Biochemist: The target is a barstar (barnase inhibitor) domain-containing protein from Streptosporangiaceae, with this sequence: MSRGTVEEVSARDVASRIGAATPHRLDGTRMTTSAEAMDAIVEALEPPGDGFRHNLDAFYDVLTDLSWLPPGEHLLVWSDPSALWSEDRSAYDAIRVVLAEAVADGSSGESFLSVLIMTD

The starting minibinder is: MDREEEKRVVRKLIIKILKNPDLSPELREYLEGALEHINNGFGAGYFLYHTVRNPGKYKDLLKKAIKDVLTEEDLKLFEEALRAWKRSRGLENQ

Structural biologist: All the structures and changes in binding discussed here come from computation, not from measurement.

Biochemist: What does the binder edit R3Q do?

Structural biologist: It is predicted to impair binding. Binder R3, in helix 1, lies against target D65 and forms a salt bridge with it. With glutamine the binder has no reliable placement, which suggests that the positive charge helps. The starting design remains the template, the best design so far, on which the next edit is made.

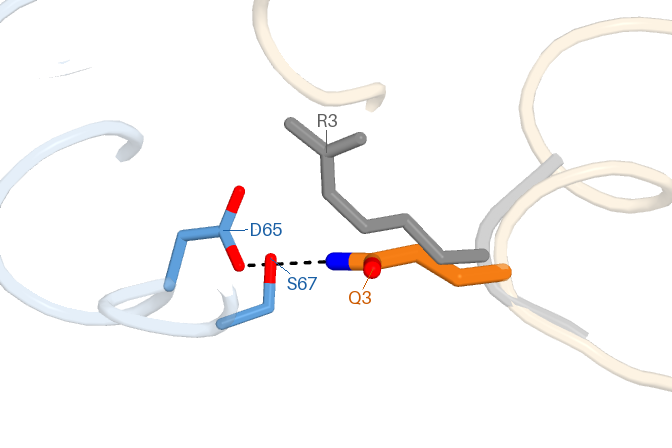
R3Q near target D65 and S67, with the old side chain gray, the new one orange and target residues blue. The close-ups each come from a single predicted structure, whose polar contacts are dashed; only those that persist from model to model count as bonds in the text.

Biochemist: How about E29T/H37N/G41F/G43Y?

Structural biologist: Computed binding goes down sharply. In the template, binder E29 pairs with target R53, binder H37 and the backbone of G43 hydrogen-bond to target D61, and binder G41 grazes target G49. The variant's position is uncertain. Aromatic rings replacing loop glycines could crowd the interface, but no single edit can be blamed.

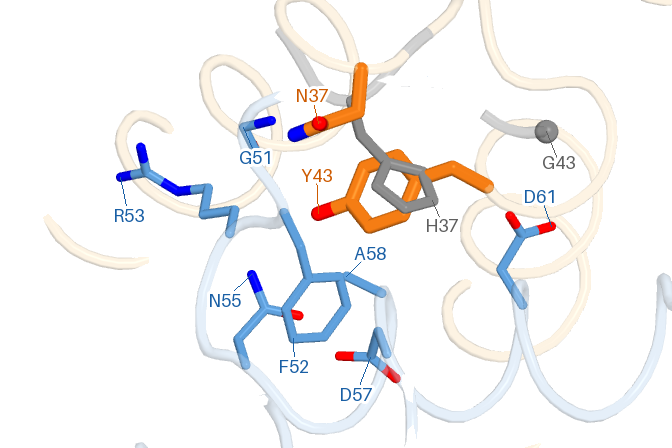
G43Y and H37N laid onto the template's pose, near target R53, A58 and D61.

Biochemist: And Y30N?

Structural biologist: Predicted binding is essentially unchanged, so the template stays. Binder Y30, in helix 2, rests on target D57 and hydrogen-bonds to it, whereas asparagine hardly reaches it. Binder E29 also loses its salt bridge to target R53. New links may compensate: binder H50 bonds to target D57, and binder R89 pairs with target D61.

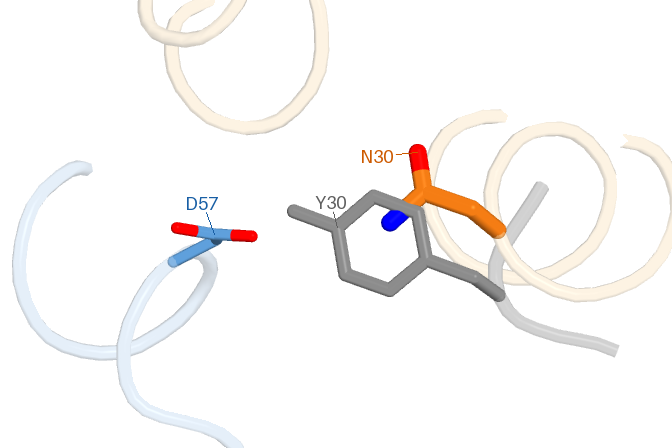
Y30N beside target D57.

Biochemist: What happens with H37R?

Structural biologist: It makes a far poorer predicted binder. Binder H37, in helix 2, fits against target A58 and D61 and hydrogen-bonds to the latter. Arginine yields no dependable complex. Its charge should suit an aspartate, so its length and shape may be the trouble.

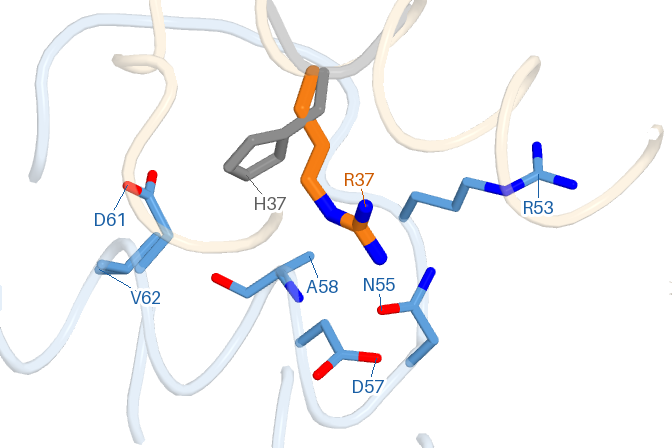
H37R laid onto the template's pose, near target D57, A58 and D61.

Biochemist: And H37M, at the same position?

Structural biologist: That too is predicted to impair binding severely, and the docking is unresolved. Methionine offers a hydrophobic surface but cannot replace the hydrogen bond to target D61. The site seems to need a compact shape and a polar group together.

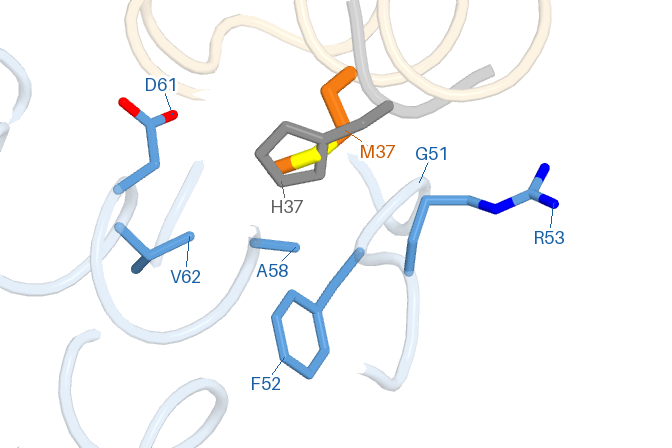
H37M among target F52, A58, D61 and V62.

Biochemist: What comes of E29G?

Structural biologist: Computed binding goes down steeply. Glycine removes the side chain that pairs with target R53, and no clear arrangement emerges. Yet the Y30N variant loses that salt bridge without a net cost, so the contact alone is a weak explanation. Glycine may also destabilize the binder's helix 2.

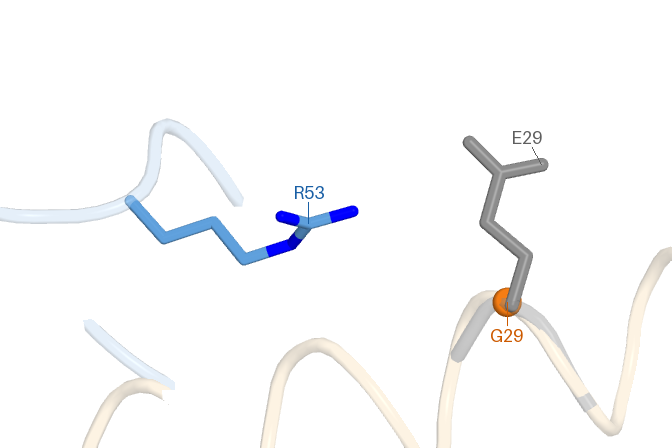
E29G laid onto the template's pose, beside target R53.

Biochemist: How does H50L fare?

Structural biologist: It is predicted to improve binding and becomes the template. Binder H50, in helix 3, only brushes target D57, and leucine has no lasting target contact. Nearby, binder R53 gains a salt bridge to target D57, giving up one to target D105 and its packing against target E101. The benefit may be indirect, through that rearrangement or leucine's preference for helices.

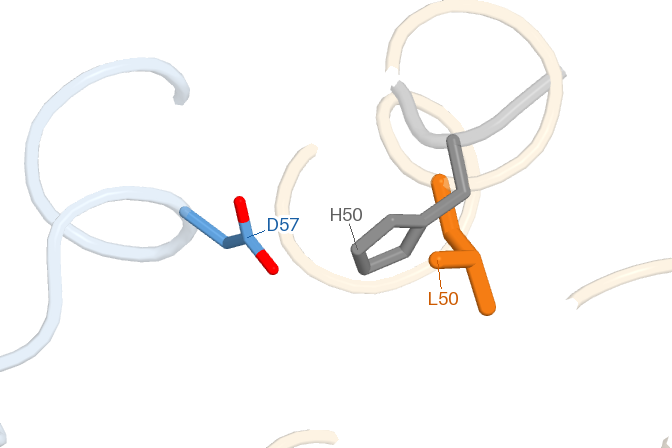
H50L beside target D57.

Biochemist: What about Y46R?

Structural biologist: This is a much poorer predicted binder. Binder Y46, in helix 3, lies across target N55, D57 and A58 and hydrogen-bonds to that asparagine. With arginine, the binder cannot be placed with confidence. A flexible charged chain probably cannot substitute for the broad ring, even beside an aspartate.

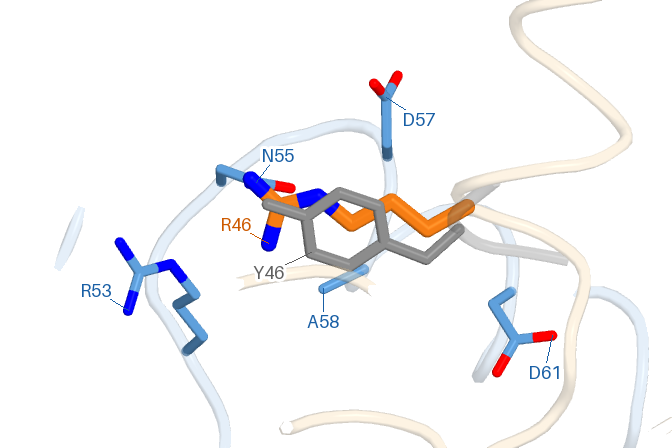
Y46R laid onto the template's pose, near target N55, D57 and A58.

Biochemist: What does the trial of R3Y/F42Y/A44G/Y49D give?

Structural biologist: Computed binding goes far down. In the template, binder R3 engages target D65 and S67, binder F42 sits among target P47, F52 and V62, and binder A44 skims target D61. Binder Y49 touches target D57, Y60 and E101. The variant has no trustworthy pose. An aspartate between those target acids could be repelled, but the edits are not separated.

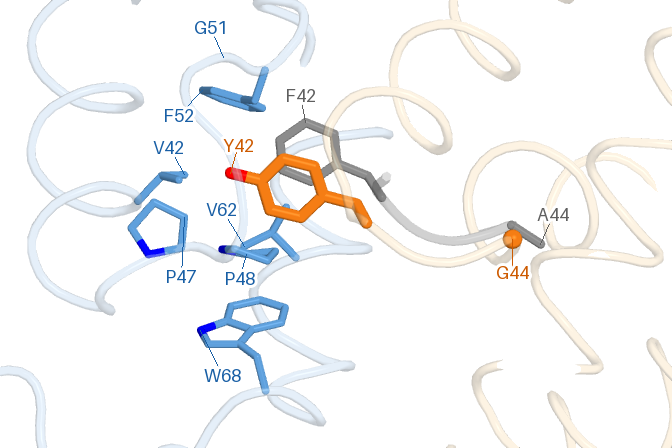
F42Y and A44G near target P47, P48, F52 and V62.

Biochemist: And E29Y?

Structural biologist: It is predicted to impair binding. Binder E29 scarcely meets target R53 in this template, while tyrosine hydrogen-bonds to it. However, the binder's own R53 loses its salt bridge to target D57. That loss may outweigh the new bond, though the contacts do not settle the cause.

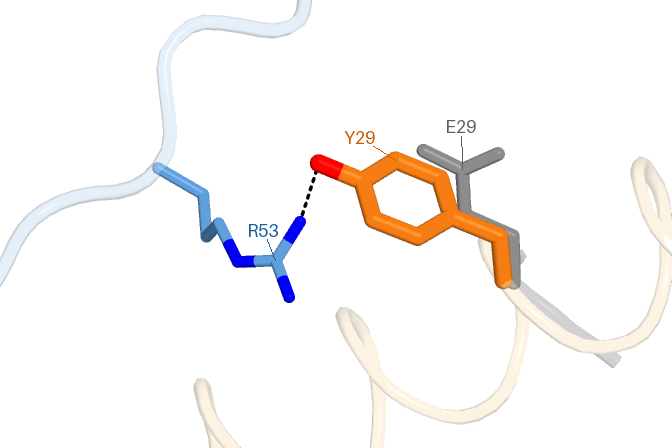
E29Y beside target R53.

Biochemist: What does Y49R do?

Structural biologist: Computed binding goes up, and the edit joins the template. Binder Y49, in helix 3, leans on target D57 and Y60 and hydrogen-bonds to target E101. Arginine still lies against target Y60 but forms salt bridges with both acids, which plausibly explains the gain. Binder R53 switches from target D57 back to D105, and the backbone of binder S88 bonds to target S108.

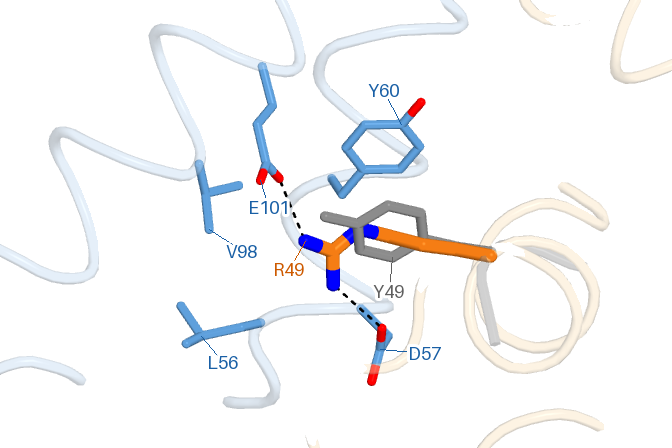
Y49R among target D57, Y60 and E101.

Biochemist: How about E6I/N20S/F42Y/I66F?

Structural biologist: This is a better predicted binder, and all four edits pass into the template. Only binder position 42, in a loop, touches the target steadily. Tyrosine keeps phenylalanine's contacts with target P47, G49, F52 and V62, trades target D50 for P48, and hydrogen-bonds to the backbone of target G49. Binder Y30, H37 and Y46 gain packing, while binder R53 loses its bridge to target D105. The new hydroxyl may help, but the other edits could act through the fold.

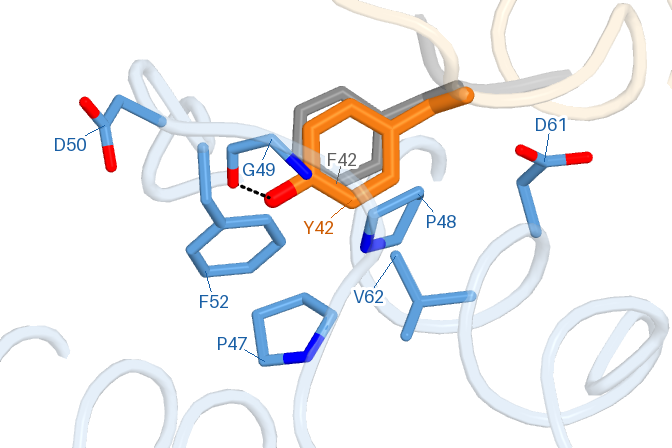
F42Y among target P47, P48, G49, F52 and V62.

Biochemist: What happens with Y30K/G45K/L50R/R89Q?

Structural biologist: Together they are predicted to impair binding greatly, with no convincing complex. In the template, binder Y30 hydrogen-bonds to target N55 and D57, the backbone of binder G45 to target D61, and binder R89 to target T64. Binder L50 just reaches target D57. Lysine may not fit where glycine comes so close, though any of the edits could contribute.

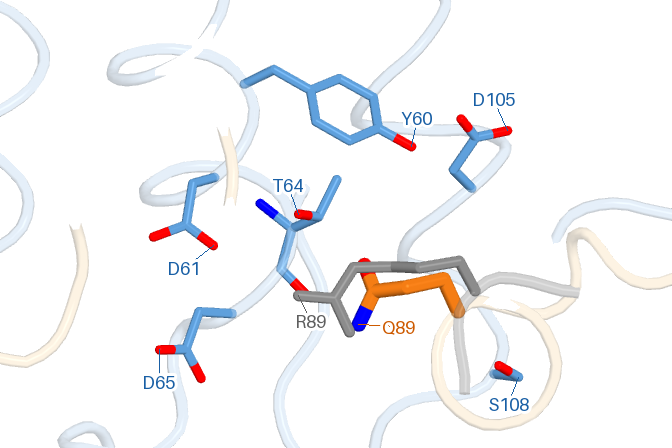
R89Q laid onto the template's pose, near target Y60, D61 and T64.

Biochemist: What about R49A?

Structural biologist: Computed binding goes down. Alanine still touches target Y60 but cannot form arginine's salt bridges to target D57 and E101. Binder R53 takes up contacts with target Y60 and E101, apparently without making up the loss. This supports a role for positive charge at binder position 49.

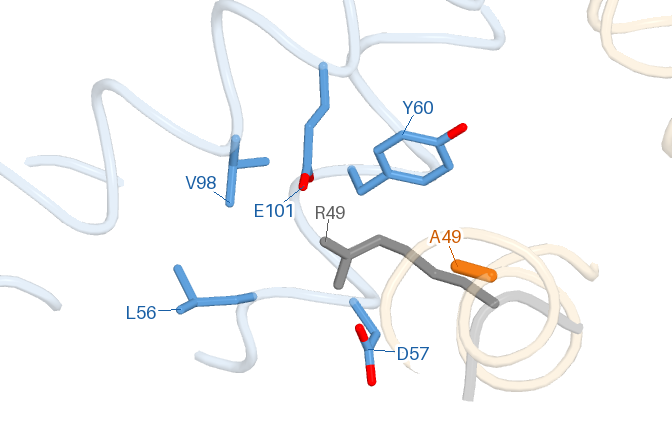
R49A among target D57, Y60 and E101.

Biochemist: And H37S?

Structural biologist: The result is a far poorer predicted binder. Serine makes no persistent target contact, losing histidine's fit against target A58 and its bond to target D61. Binder R89 also loses its hydrogen bond to target T64. Serine is polar but presumably too short, so, like arginine and methionine, it fails to match histidine's combination of shape and bonding.

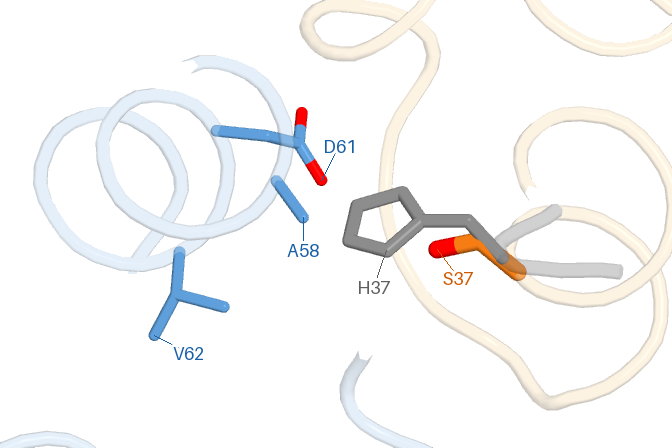
H37S near target A58, D61 and V62.

Biochemist: How does Y46H fare?

Structural biologist: It is predicted to impair binding. Histidine stays against target D57 and A58 but loses tyrosine's contacts with target R53 and N55, including the hydrogen bond. The setback is milder than with arginine on an earlier template, suggesting that a ring helps and that tyrosine's reach adds more.

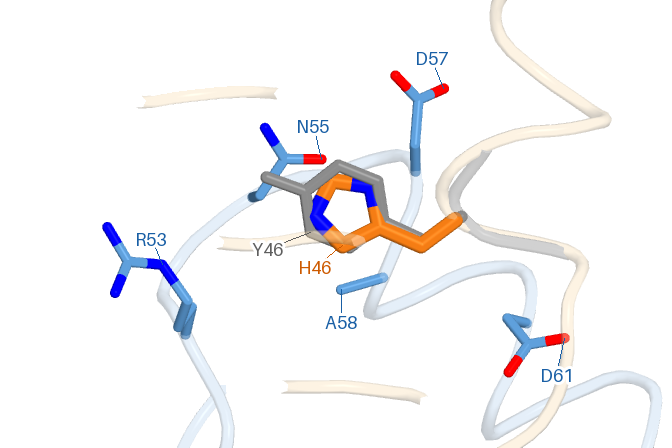
Y46H near target R53, N55, D57 and A58.

Biochemist: What comes of E36V?

Structural biologist: Computed binding holds about level, and the template is unchanged. Binder E36, in helix 2, forms a salt bridge with target R53, while valine has no stable contact. The pair seems to contribute little, as is common when water competes for the charges.

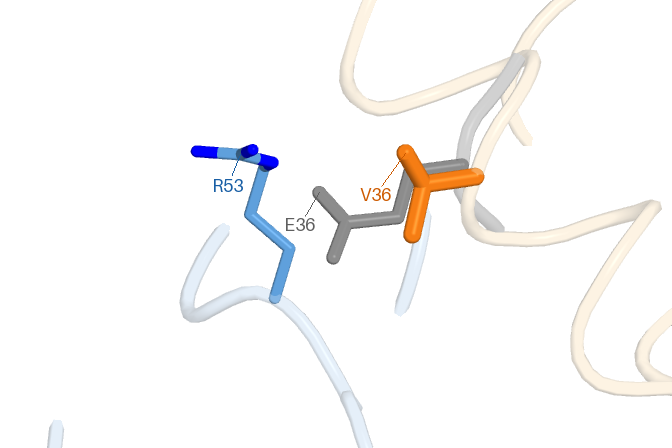
E36V beside target R53.

Biochemist: What does Y42K do?

Structural biologist: It gives a poorer predicted binder. Lysine keeps contact with target P47 and V62 and hydrogen-bonds to the backbone of target P48 and G51, but loses the ring's packing against target P48, G49 and F52. Binder Y30, Y46 and R49 lose some packing too. Backbone bonds apparently do not replace an aromatic surface here.

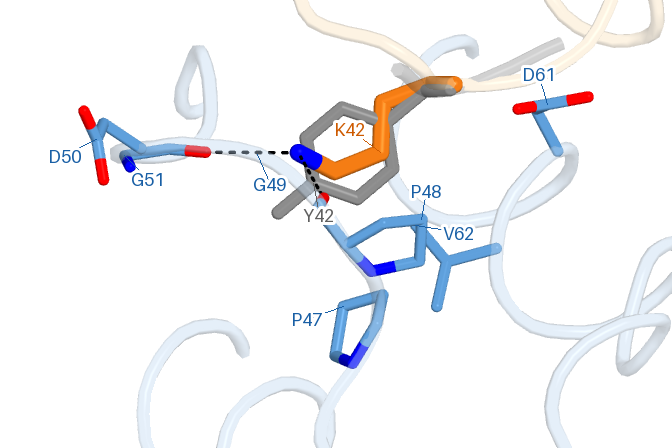
Y42K among target P47, P48, G51 and V62.

Biochemist: Which design is best overall?

Structural biologist: The one carrying E6I/N20S/F42Y/Y49R/H50L/I66F, a far better predicted binder than the start, with a confidently modelled interface. Its sequence is: MDREEIKRVVRKLIIKILKSPDLSPELREYLEGALEHINNGYGAGYFLRLTVRNPGKYKDLLKKAFKDVLTEEDLKLFEEALRAWKRSRGLENQ

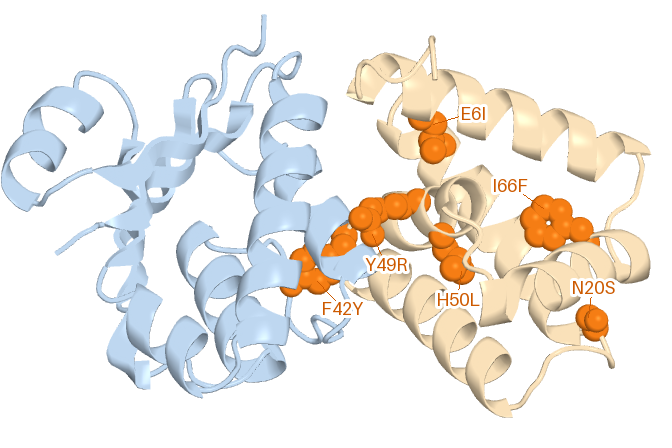
The whole final complex, with the target pale blue, the binder pale orange and the side chains that differ from the start as orange spheres.

Biochemist: So what does this target want from a binder?

Structural biologist: The predictions favor a close fit to the acidic target helix bearing D57, D61 and D65. At the center, they favor histidine at binder position 37, bonding to target D61 alongside the backbones of binder G43 and G45. They favor tyrosine at binder position 46, spanning target N55 to A58, and an aromatic ring at binder position 42, against the target's P47 loop and V62. Arginine suits binder position 49, between target D57 and E101, and binder position 3, beside target D65. Leucine is preferred to histidine at binder position 50, despite little direct contact.

The binder tolerates Y30N and E36V without predicted gain. The predictions argue against replacing binder H37, giving up the rings at binder positions 42 and 46, neutralizing binder R3 or R49, or swapping binder E29 for glycine or tyrosine. Although the site is acidic, they favor added positive charge only where it reaches the target's acids and preserves the fit.